Reading an antibody interface on ribosomal protein eL33

The surface this binder covers is built from neighbouring strands and the loops that join them. It is rich in arginine and lysine, so much of it is positively charged, but small nonpolar patches and a few tyrosines lie between the charges. A binder here has to answer positive charge while still fitting closely against the flatter, greasier ground. The target is the large ribosomal subunit protein eL33 from Ignisphaera aggregans, and the binder is an antibody Fv with one heavy-chain and one light-chain variable domain. The structures are models, and the binding effects are predictions made by scoring those modelled interfaces; nothing here was measured.

Target sequence: MSYVSSSTRGIIIGYRKSRARQYCNQVLVKLFTDPKNVARFIGANVVVKDFYNNIYRGRVVRVHSYRNCVVIARFKPNIPGQAIGLYVDLFKT

Starting design: VH: QVQLVQSGAEVKKPGSSVKVSCKASGYTFRDYSMHWVRQAPGQGLEWMGVIDPDYDLTDYNQRFKGRVTITADESTSTAYMELSSLRSEDTAVYYCAREDDDYYALDYWGQGTLVTVSS VL: DIVMTQTPLSLSVTPGQPASISCRSSRSLQDSEGNTYLHWYLQKPGQSPQLLIYKVSNRFIGVPDRFSGSGSGTDFTLKISRVEAEDVGVYYCSQSFLYPFTFGQGTKLEIK

Predicted structure:
């Protein structure tokens, strides 16, 4: 692991709901960090590994809730629903 | 035909609390965050806080120092904002406004609720 | 907090003439994917604010094409190509990049 800035773990708690149908899915990720640090993870890399050892990579787009340390991350490709509840690693280079 | 209908005007004494309601219709309530914004007479707009009713997540403008509590009742599609320890400078029109789920602008606003705190 | 600064704060325009309002943010409103969370609202006399322009340059539904937005980085502009009587009110720029959401001071548009 190459370190340039802070890192933490988090958990995918659900999809960001969208009614536009035209947009890529975004997911909500609860970070295991202090609320005052959550904004530092905007733009951070997000990595999750599923049950089949597939690796999904995303980026933190924005903070959804500062009090609750929830961010929105966008994955490419879209992450499958069974990833809800999986732990993720977040890091900023 | 998104519509946000707020409760009526209120007159309050300093030190008391006010709870303003915002009933939503024309869309699925839990799918959109609801914000509260106030406007003192002749002044600009001040963001107070937000609730994501699906995940029950709230955030508040620290300027209010814990005097604001925002809640939502999915069964009635209604959001609430309670402001405690009222002061004369809290006299304002209070708006609820819906956040768009894609571009994060406040796309639809309630009609506003005038809260007057008599000195 | 992100400070939003509007100029001018008051504008008096002859009907049919153009108007321009500037907005500056104290930091970039752009995320890592290129989205810029700058919006414009109009509050007509006695009414609630209404969304005009979202994400810098996109007109909200029902907004006449005489309204246009532009800008990048920290400097943004709202233009009205031909001001009409119904355009009277206070215009606010706003950011939704970080909490708290913040608004400019407002620009009052009046007809000469």
């Amino acid at each position: 692991m190459s370190y340039v800035s802070s890192s933490t773990r988090g958990i995918i708690i659900g999809y960001r709901k969208s009614r536009a149908r035209q947009y890529c899915n975004q997911v909500l990720v609860k970070l295991f960090t202090d609320p005052k640090n959550v904004a530092r993870f905007i733009g951070a890399n997000v990595v999750v590994k599923d049950f089949y050892n597939n690796i999904y990579r995303g980026r933190v787009v924005r903070v959804h809730s500062y009090r609750n340390c929830v961010v929105i991350a966008r994955f490419k490709p879209n992450i499958p629903g069974q990833a809800i509840g999986l732990y993720v690693d977040l890091f900023k280079t | 035909q998104v519509q946000l209908v707020q409760s009526g005007a209120e007159v309050k004494k300093p030190g008391s609390s006010v709870k303003v309601s915002c009933k939503a219709s024309g869309y699925t309530f839990r799918d959109y965050s609801m914000h509260w914004v106030r406007q003192a007479p002749g002044q600009g707009l001040e963001w107070m806080g937000v609730i994501d009713p699906d995940y029950d997540l709230t955030d508040y403008n620290q300027r209010f120092k814990g005097r604001v509590t925002i809640t939502a009742d999915e069964s009635t599609s209604t959001a609430y904002m309670e402001l405690s320890s009222l002061r004369s400078e809290d006299t304002a029109v209070y708006y609820c406004a819906r956040e768009d789920d894609d571009y994060y602008a406040l796309d639809y606003w309630g009609q506003g609720t005038l809260v007057t705190v008599s000195s | 907090d992100i400070v939003m600064t509007q100029t001018p704060l008051s504008l008096s325009v002859t009907p049919g003439q153009p108007a321009s309002i500037s907005c500056r943010s104290s930091r970039s409103l752009q995320d890592s994917e290129g989205n810029t969370y700058l919006h414009w609202y109009l509050q007509k006399p006695g009414q609630s604010p209404q969304l005009l322009i979202y994400k810098v340059s996109n007109r909200f539904i029902g907004v006449p094409d005489r309204f246009s937005g532009s800008g990048s980085g920290t400097d943004f502009t709202l233009k009205i190509s031909r001001v009409e009587a119904e355009d009277v009110g206070v215009y606010y720029c706003s950011q939704s990049f970080l909490y708290p959401f913040t608004f400019g001071q407002g620009t009052k548009l009046e007809i000469k």

Residues are numbered sequentially along each chain, not by an antibody scheme. In the starting model, heavy-chain CDR-H2 does much of the work. Asp52 hydrogen-bonds to the target's His64, Asp54 forms a salt bridge with Lys17, Tyr55 packs on Ile13 and Leu28, and Asp59 hydrogen-bonds to Ser65 and to the backbone of Tyr66 and Arg67. In CDR-H3, Glu99 pairs with the target's Arg16 and Asp101 sits against Ser18. On the light-chain side, Glu33 pairs with Arg74 and Tyr99 packs on Tyr66. This design is the first current lead.

The first variant combines heavy-chain Tyr55→Phe in CDR-H2 with light-chain Asp31→Tyr in CDR-L1 and Tyr99→Phe in CDR-L3. Upon these swaps, the complex with the target is predicted to form about as readily, so the current lead stays. Heavy-chain Tyr55 had a hydrogen bond to the backbone of the target's Tyr15; Phe55 loses it but packs on Gly14, Tyr15 and Leu28. Light-chain Tyr31 now packs on Val61, and Phe99 keeps its place on Tyr66. A likely reading is that aromatic packing makes up for the lost polar contact, though the three swaps cannot be separated.

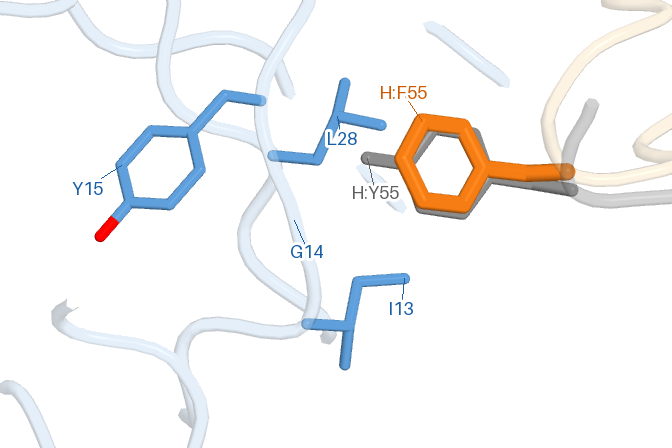
Heavy-chain Tyr55→Phe near the target's Ile13, Gly14, Tyr15 and Leu28, with the old side chain gray, the new one orange and the target's residues blue. Dashes in these pictures mark polar contacts in a single prediction; the text follows the consensus of the predictions, so the two can differ.

The next variant changes three heavy-chain aspartates: Asp59→Leu in CDR-H2, and Asp100→Gly and Asp101→Asn in CDR-H3. It is thought to leave this binder far less able to bind the target, and the current lead stays. Asp59 had been hydrogen-bonding to Ser65 and to the backbone of Tyr66 and Arg67, while Asp101 touched Ser18 and Arg19; Asp100 had no steady contact. The model no longer places any of the three new residues reliably. Leucine's side chain cannot form hydrogen bonds, which probably hurts at position 59, but the swaps came together and the blame cannot be divided.

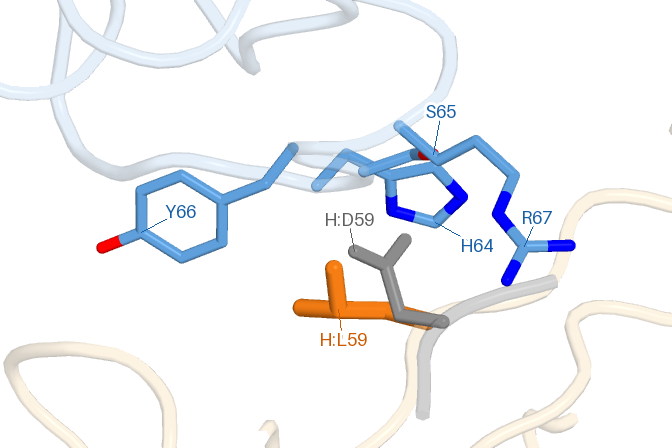
Heavy-chain Asp59→Leu near the target's His64, Ser65, Tyr66 and Arg67.

Now a single swap in CDR-L3, light-chain Tyr99→His. Probably, it leaves the binder binding the target more tightly, and this variant becomes the current lead. His99 still packs on the target's Tyr66, as Tyr99 did. Elsewhere, the backbone of heavy-chain Thr58 gains a hydrogen bond to Ser65, while Asp59 loses its own bond to Ser65 and Asp102 loses one to Tyr23. The contacts do not clearly explain the gain. What can be said is that histidine is also aromatic, so it can keep the packing on Tyr66.

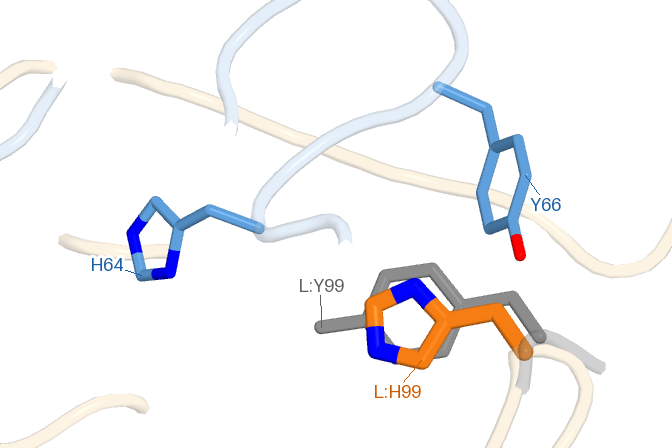
Light-chain Tyr99→His near the target's His64 and Tyr66.

Another variant joins heavy-chain Arg98→Gln and Glu99→Gln, both in CDR-H3, with light-chain Glu33→Asp in CDR-L1. It is predicted to lose a great deal of affinity for the target, so the His99 design remains the current lead. The whole binder shifts on the surface. Gln98 gains a hydrogen bond to the target's Arg19, but Gln99 no longer pairs with Arg16. Light-chain Asp33 turns from Arg74 to Arg16, and heavy-chain Asp52 loses its contacts with His64. One plausible factor is that Gln99 lacks the negative charge that suits an arginine-rich surface, though no single swap is isolated.

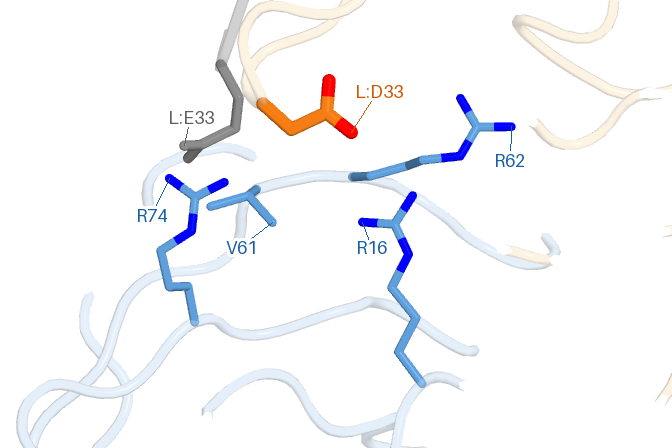
Light-chain Glu33→Asp near the target's Arg16, Val61, Arg62 and Arg74, with the old binder laid onto the new pose.

Light-chain Phe101→Gln, in CDR-L3, is tried alone. Upon this swap, the complex with the target is expected to form about as readily, and the current lead is unchanged. Phe101 only brushed the target's Arg62, and Gln101 has no steady contact at all. Since so little was touching here, it is reasonable to infer that there was little to lose.

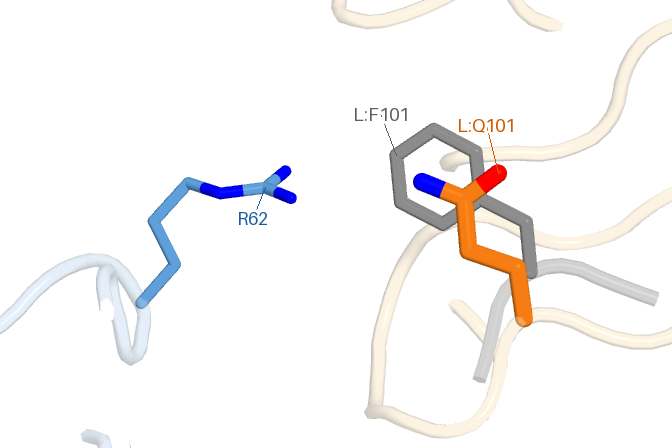
Light-chain Phe101→Gln near the target's Arg62.

In CDR-L1, light-chain Asp31→Trp replaces a small acid with a large aromatic. This variant is thought to leave the binder less able to bind the target, so the current lead holds. Asp31 lay close to the target's Val61 without gripping it, whereas Trp31 packs on Ile42. That extra packing would ordinarily look helpful, and the contacts do not explain why the prediction goes the other way.

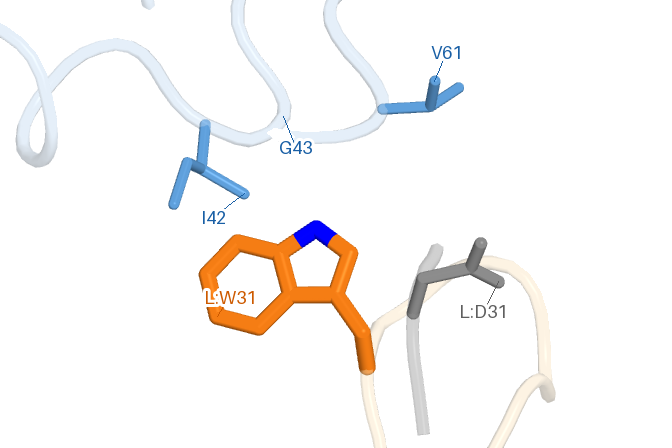
Light-chain Asp31→Trp near the target's Ile42, Gly43 and Val61.

The following variant pairs heavy-chain Tyr32→Leu in CDR-H1 with Tyr104→Pro in CDR-H3. Probably, these swaps leave the binder binding the target less tightly, and the current lead stays. Position 32 only grazes the target's Arg19 before and after. Tyr104 changes more: it had hydrogen-bonded to Arg16 and packed on Arg16 and Arg62, while Pro104 packs on Arg62 alone. The backbone hydrogen bond from light-chain Ser96 to Arg62 also goes. Proline's side chain has no polar group to replace tyrosine's hydroxyl, a likely part of the loss, but the pair was not split.

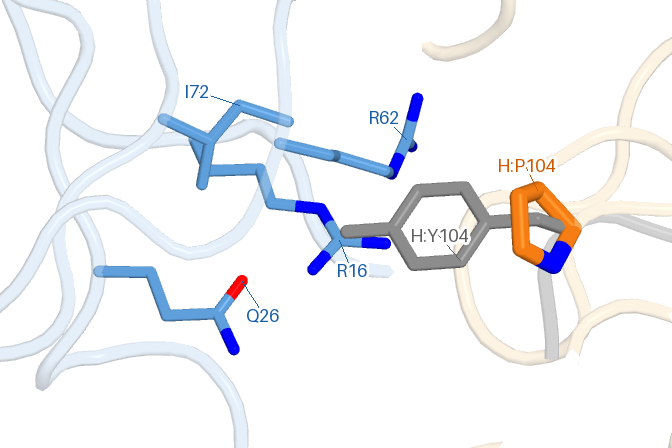
Heavy-chain Tyr104→Pro near the target's Arg16, Gln26, Arg62 and Ile72.

Position 104 changes again in a variant with heavy-chain Asp100→Gly and Tyr104→Ala, both in CDR-H3, and light-chain Ser32→Arg in CDR-L1. It is predicted to lose affinity for the target, and the current lead stays. Ala104 barely reaches Arg62 and has none of tyrosine's contacts with Arg16. Light-chain Arg32 finds a hydrogen bond to the backbone of the target's Gly43, but its positive charge sits close to that of Arg59. Alanine is probably too small to do tyrosine's job, though the other swaps may contribute.

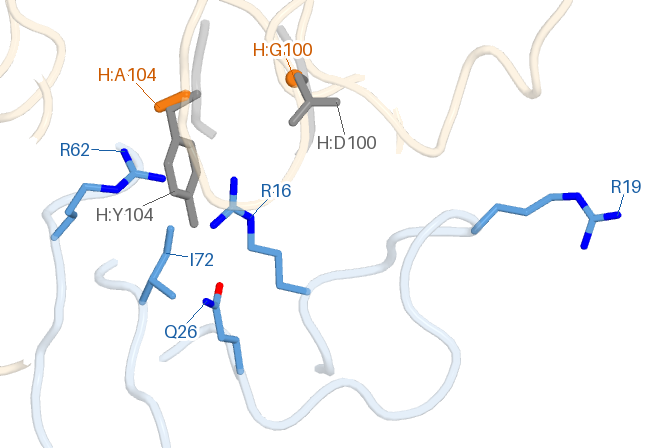
Heavy-chain Tyr104→Ala and Asp100→Gly near the target's Arg16, Arg19, Gln26, Arg62 and Ile72.

Heavy-chain Glu99→Asp, in CDR-H3, is a swap between two acids. Upon it, the complex with the target is predicted to form about as readily, so the current lead is kept. Glu99 had a salt bridge with the target's Arg16; Asp99 has no steady contact. Meanwhile light-chain Asp31 and Glu33 pack on Val61, and Ser32 hydrogen-bonds to the backbone of Val60. The shorter acid keeps the negative charge near a positive surface, which may soften the loss of the direct pairing.

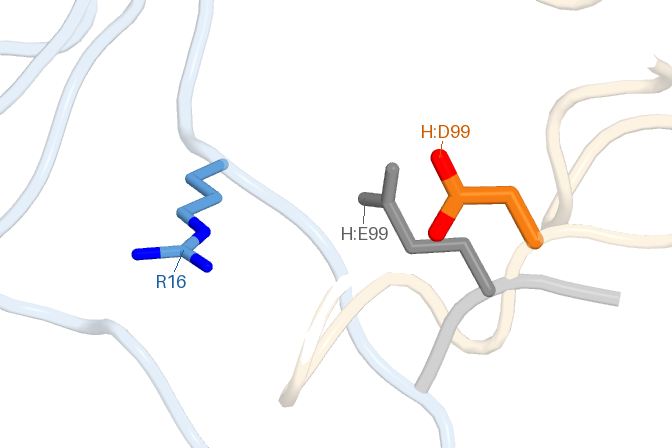
Heavy-chain Glu99→Asp near the target's Arg16.

Heavy-chain Asp54→Pro, in CDR-H2, also stands alone. The variant is thought to leave this binder far less able to bind the target, and the current lead remains. Asp54 had been paired with the target's Lys17 in a salt bridge, and the model cannot settle on a position for Pro54. Proline carries no charge to offer the lysine, which probably accounts for some of the damage.

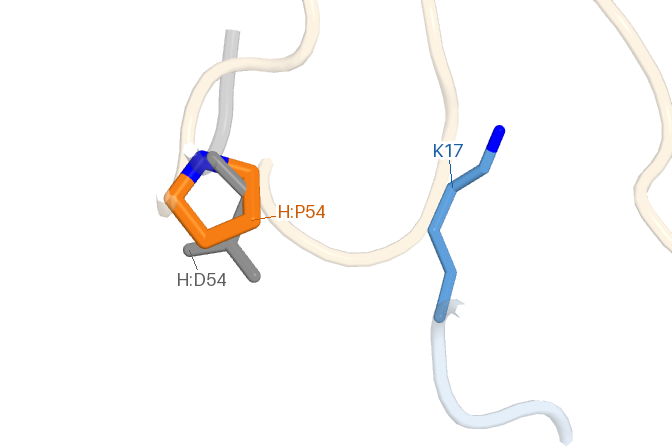
Heavy-chain Asp54→Pro near the target's Lys17.

Two loops change at once with heavy-chain Asp52→Tyr in CDR-H2 and Asp101→Pro in CDR-H3. Probably, these swaps leave the binder binding the target far less tightly, so the current lead stands. Asp52 had hydrogen-bonded to and packed on the target's His64. Asp101 had hydrogen-bonded to Ser18, and its backbone to Arg16. Neither replacement is placed with confidence. Tyrosine lacks the acid's negative charge, a possible handicap beside His64, but the effects of the two swaps remain tangled.

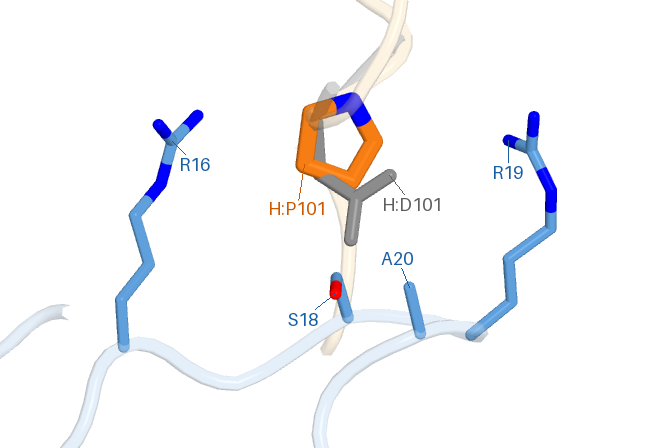
Heavy-chain Asp101→Pro near the target's Arg16, Ser18, Arg19 and Ala20, with the variant laid onto the earlier design's pose.

Next come heavy-chain Arg30→Lys in CDR-H1 and Asp101→Thr in CDR-H3. The variant is predicted to gain affinity for the target and becomes the current lead. Arg30 had its positive charge close to that of the target's Lys17; Lys30 has no steady contact. Thr101 gives up the contacts with Ser18, while its backbone hydrogen-bonds to Gln26. Tyr104 loses its contacts with Arg16, so the gain comes despite some losses. Relief of the crowding between like charges is one possible reason, but neither swap can be credited alone.

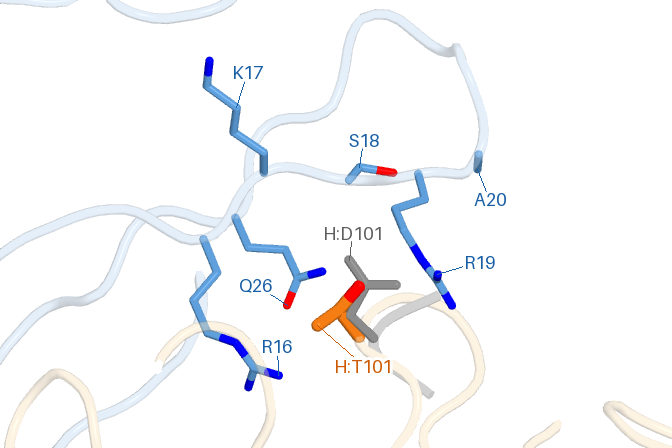
Heavy-chain Asp101→Thr near the target's Arg16, Lys17, Ser18, Arg19, Ala20 and Gln26.

On this new lead, heavy-chain Asp59→Ser in CDR-H2 is joined by light-chain Ser96→Pro in CDR-L3. Upon these swaps, the complex with the target is predicted to form far less readily, and the current lead stays. Asp59 had packed on the target's Ser65 and Tyr66 and hydrogen-bonded to the backbone of Tyr66 and Arg67; Ser59 only grazes Ser65 and Tyr66. Pro96 loses the backbone hydrogen bond to Arg62 that Ser96 had made. Serine is shorter than aspartate and uncharged, so it is probably a poor stand-in, but Pro96 may share the blame.

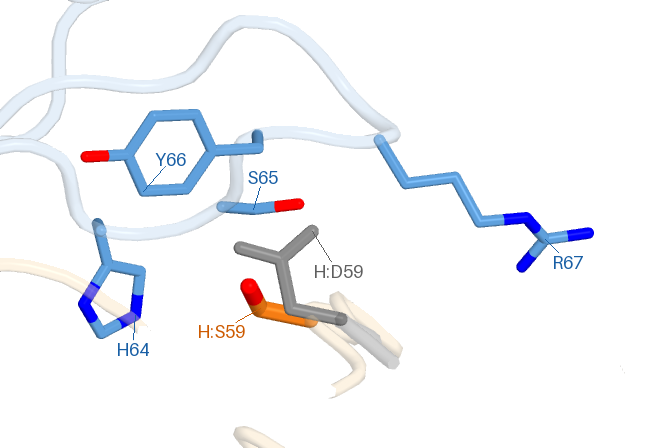
Heavy-chain Asp59→Ser near the target's His64, Ser65, Tyr66 and Arg67.

Position 52 returns with heavy-chain Asp52→Ser in CDR-H2, alongside light-chain Ser32→Thr in CDR-L1. The variant is thought to leave this binder far less able to bind the target, so the current lead is unchanged. Asp52 had held the target's His64 by a hydrogen bond and packing, while light-chain Ser32 merely sat near Arg59, Val60 and Val61. Neither new residue is placed with confidence. Serine, like tyrosine before it, lacks aspartate's charge, which may matter beside His64, though Thr32 is not cleared.

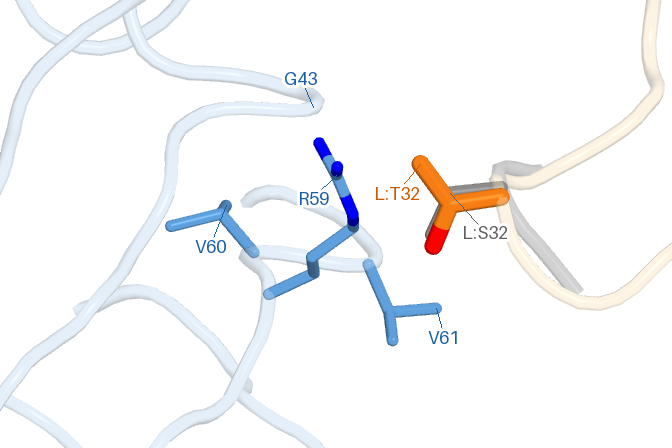
Light-chain Ser32→Thr near the target's Gly43, Arg59, Val60 and Val61.

The next variant combines heavy-chain Asp54→Glu in CDR-H2 with light-chain Glu33→Asp in CDR-L1 and Leu98→Thr in CDR-L3. Probably, these swaps leave the binder binding the target more tightly, and the variant becomes the current lead. In the previous lead Asp54 had no steady contact; Glu54 forms a salt bridge with the target's Lys17. Asp33 keeps the salt bridge with Arg74, and Thr98 gains a hydrogen bond to Tyr66. Heavy-chain Glu99 loses its pairing with Arg16, but Tyr104 hydrogen-bonds there instead. Glutamate's longer side chain may help it reach the lysine; the share owed to each swap is unknown.

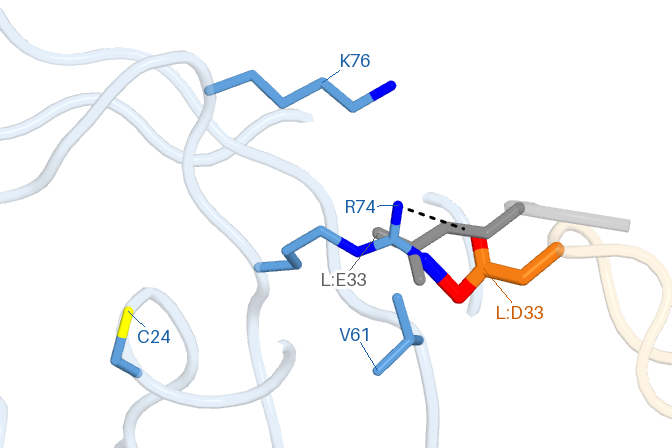
Light-chain Glu33→Asp near the target's Cys24, Val61, Arg74 and Lys76.

That variant is the overall best, and it is predicted to bind far better than the starting design. It carries heavy-chain Lys30, Glu54 and Thr101, and light-chain Asp33, Thr98 and His99.

Final design: VH: QVQLVQSGAEVKKPGSSVKVSCKASGYTFKDYSMHWVRQAPGQGLEWMGVIDPEYDLTDYNQRFKGRVTITADESTSTAYMELSSLRSEDTAVYYCAREDTDYYALDYWGQGTLVTVSS VL: DIVMTQTPLSLSVTPGQPASISCRSSRSLQDSDGNTYLHWYLQKPGQSPQLLIYKVSNRFIGVPDRFSGSGSGTDFTLKISRVEAEDVGVYYCSQSFTHPFTFGQGTKLEIK

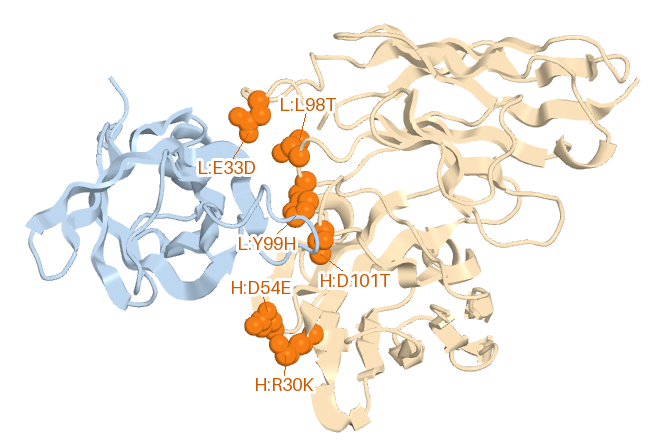
The whole final complex, with the target pale blue, the binder pale orange, and the side chains that differ from the start shown as orange spheres.

What this target wants, as far as the predictions show, is acids held in the right places. In CDR-H2 they favor aspartate at heavy-chain 52, beside the target's His64, and at 59, along Ser65 to Arg67; every replacement tried at either did badly, though always in company. Position 54 favors an acid facing Lys17: proline alone was very costly, and glutamate belongs to the best design. At 55, an aromatic suits the patch around Gly14 and Leu28.

In CDR-H3, an acid at 99 seems sensible, but its exact pairing with Arg16 looks dispensable. Tyrosine is favored at 104, near Arg16 and Arg62, over proline or alanine, and threonine at 101 appears in the improved designs. On the light chain, histidine at 99 has the clearest support, packing on Tyr66. An acid at 33 can pair with Arg74, threonine at 98 can bond to Tyr66, and the backbone at 96 can reach Arg62.

The predictions advise against removing the acids of CDR-H2, against proline at heavy-chain 54, and against tryptophan at light-chain 31. They also give reason for caution about adding positive charge beside the target's own, as with arginine at light-chain 32, though that swap was never tested alone.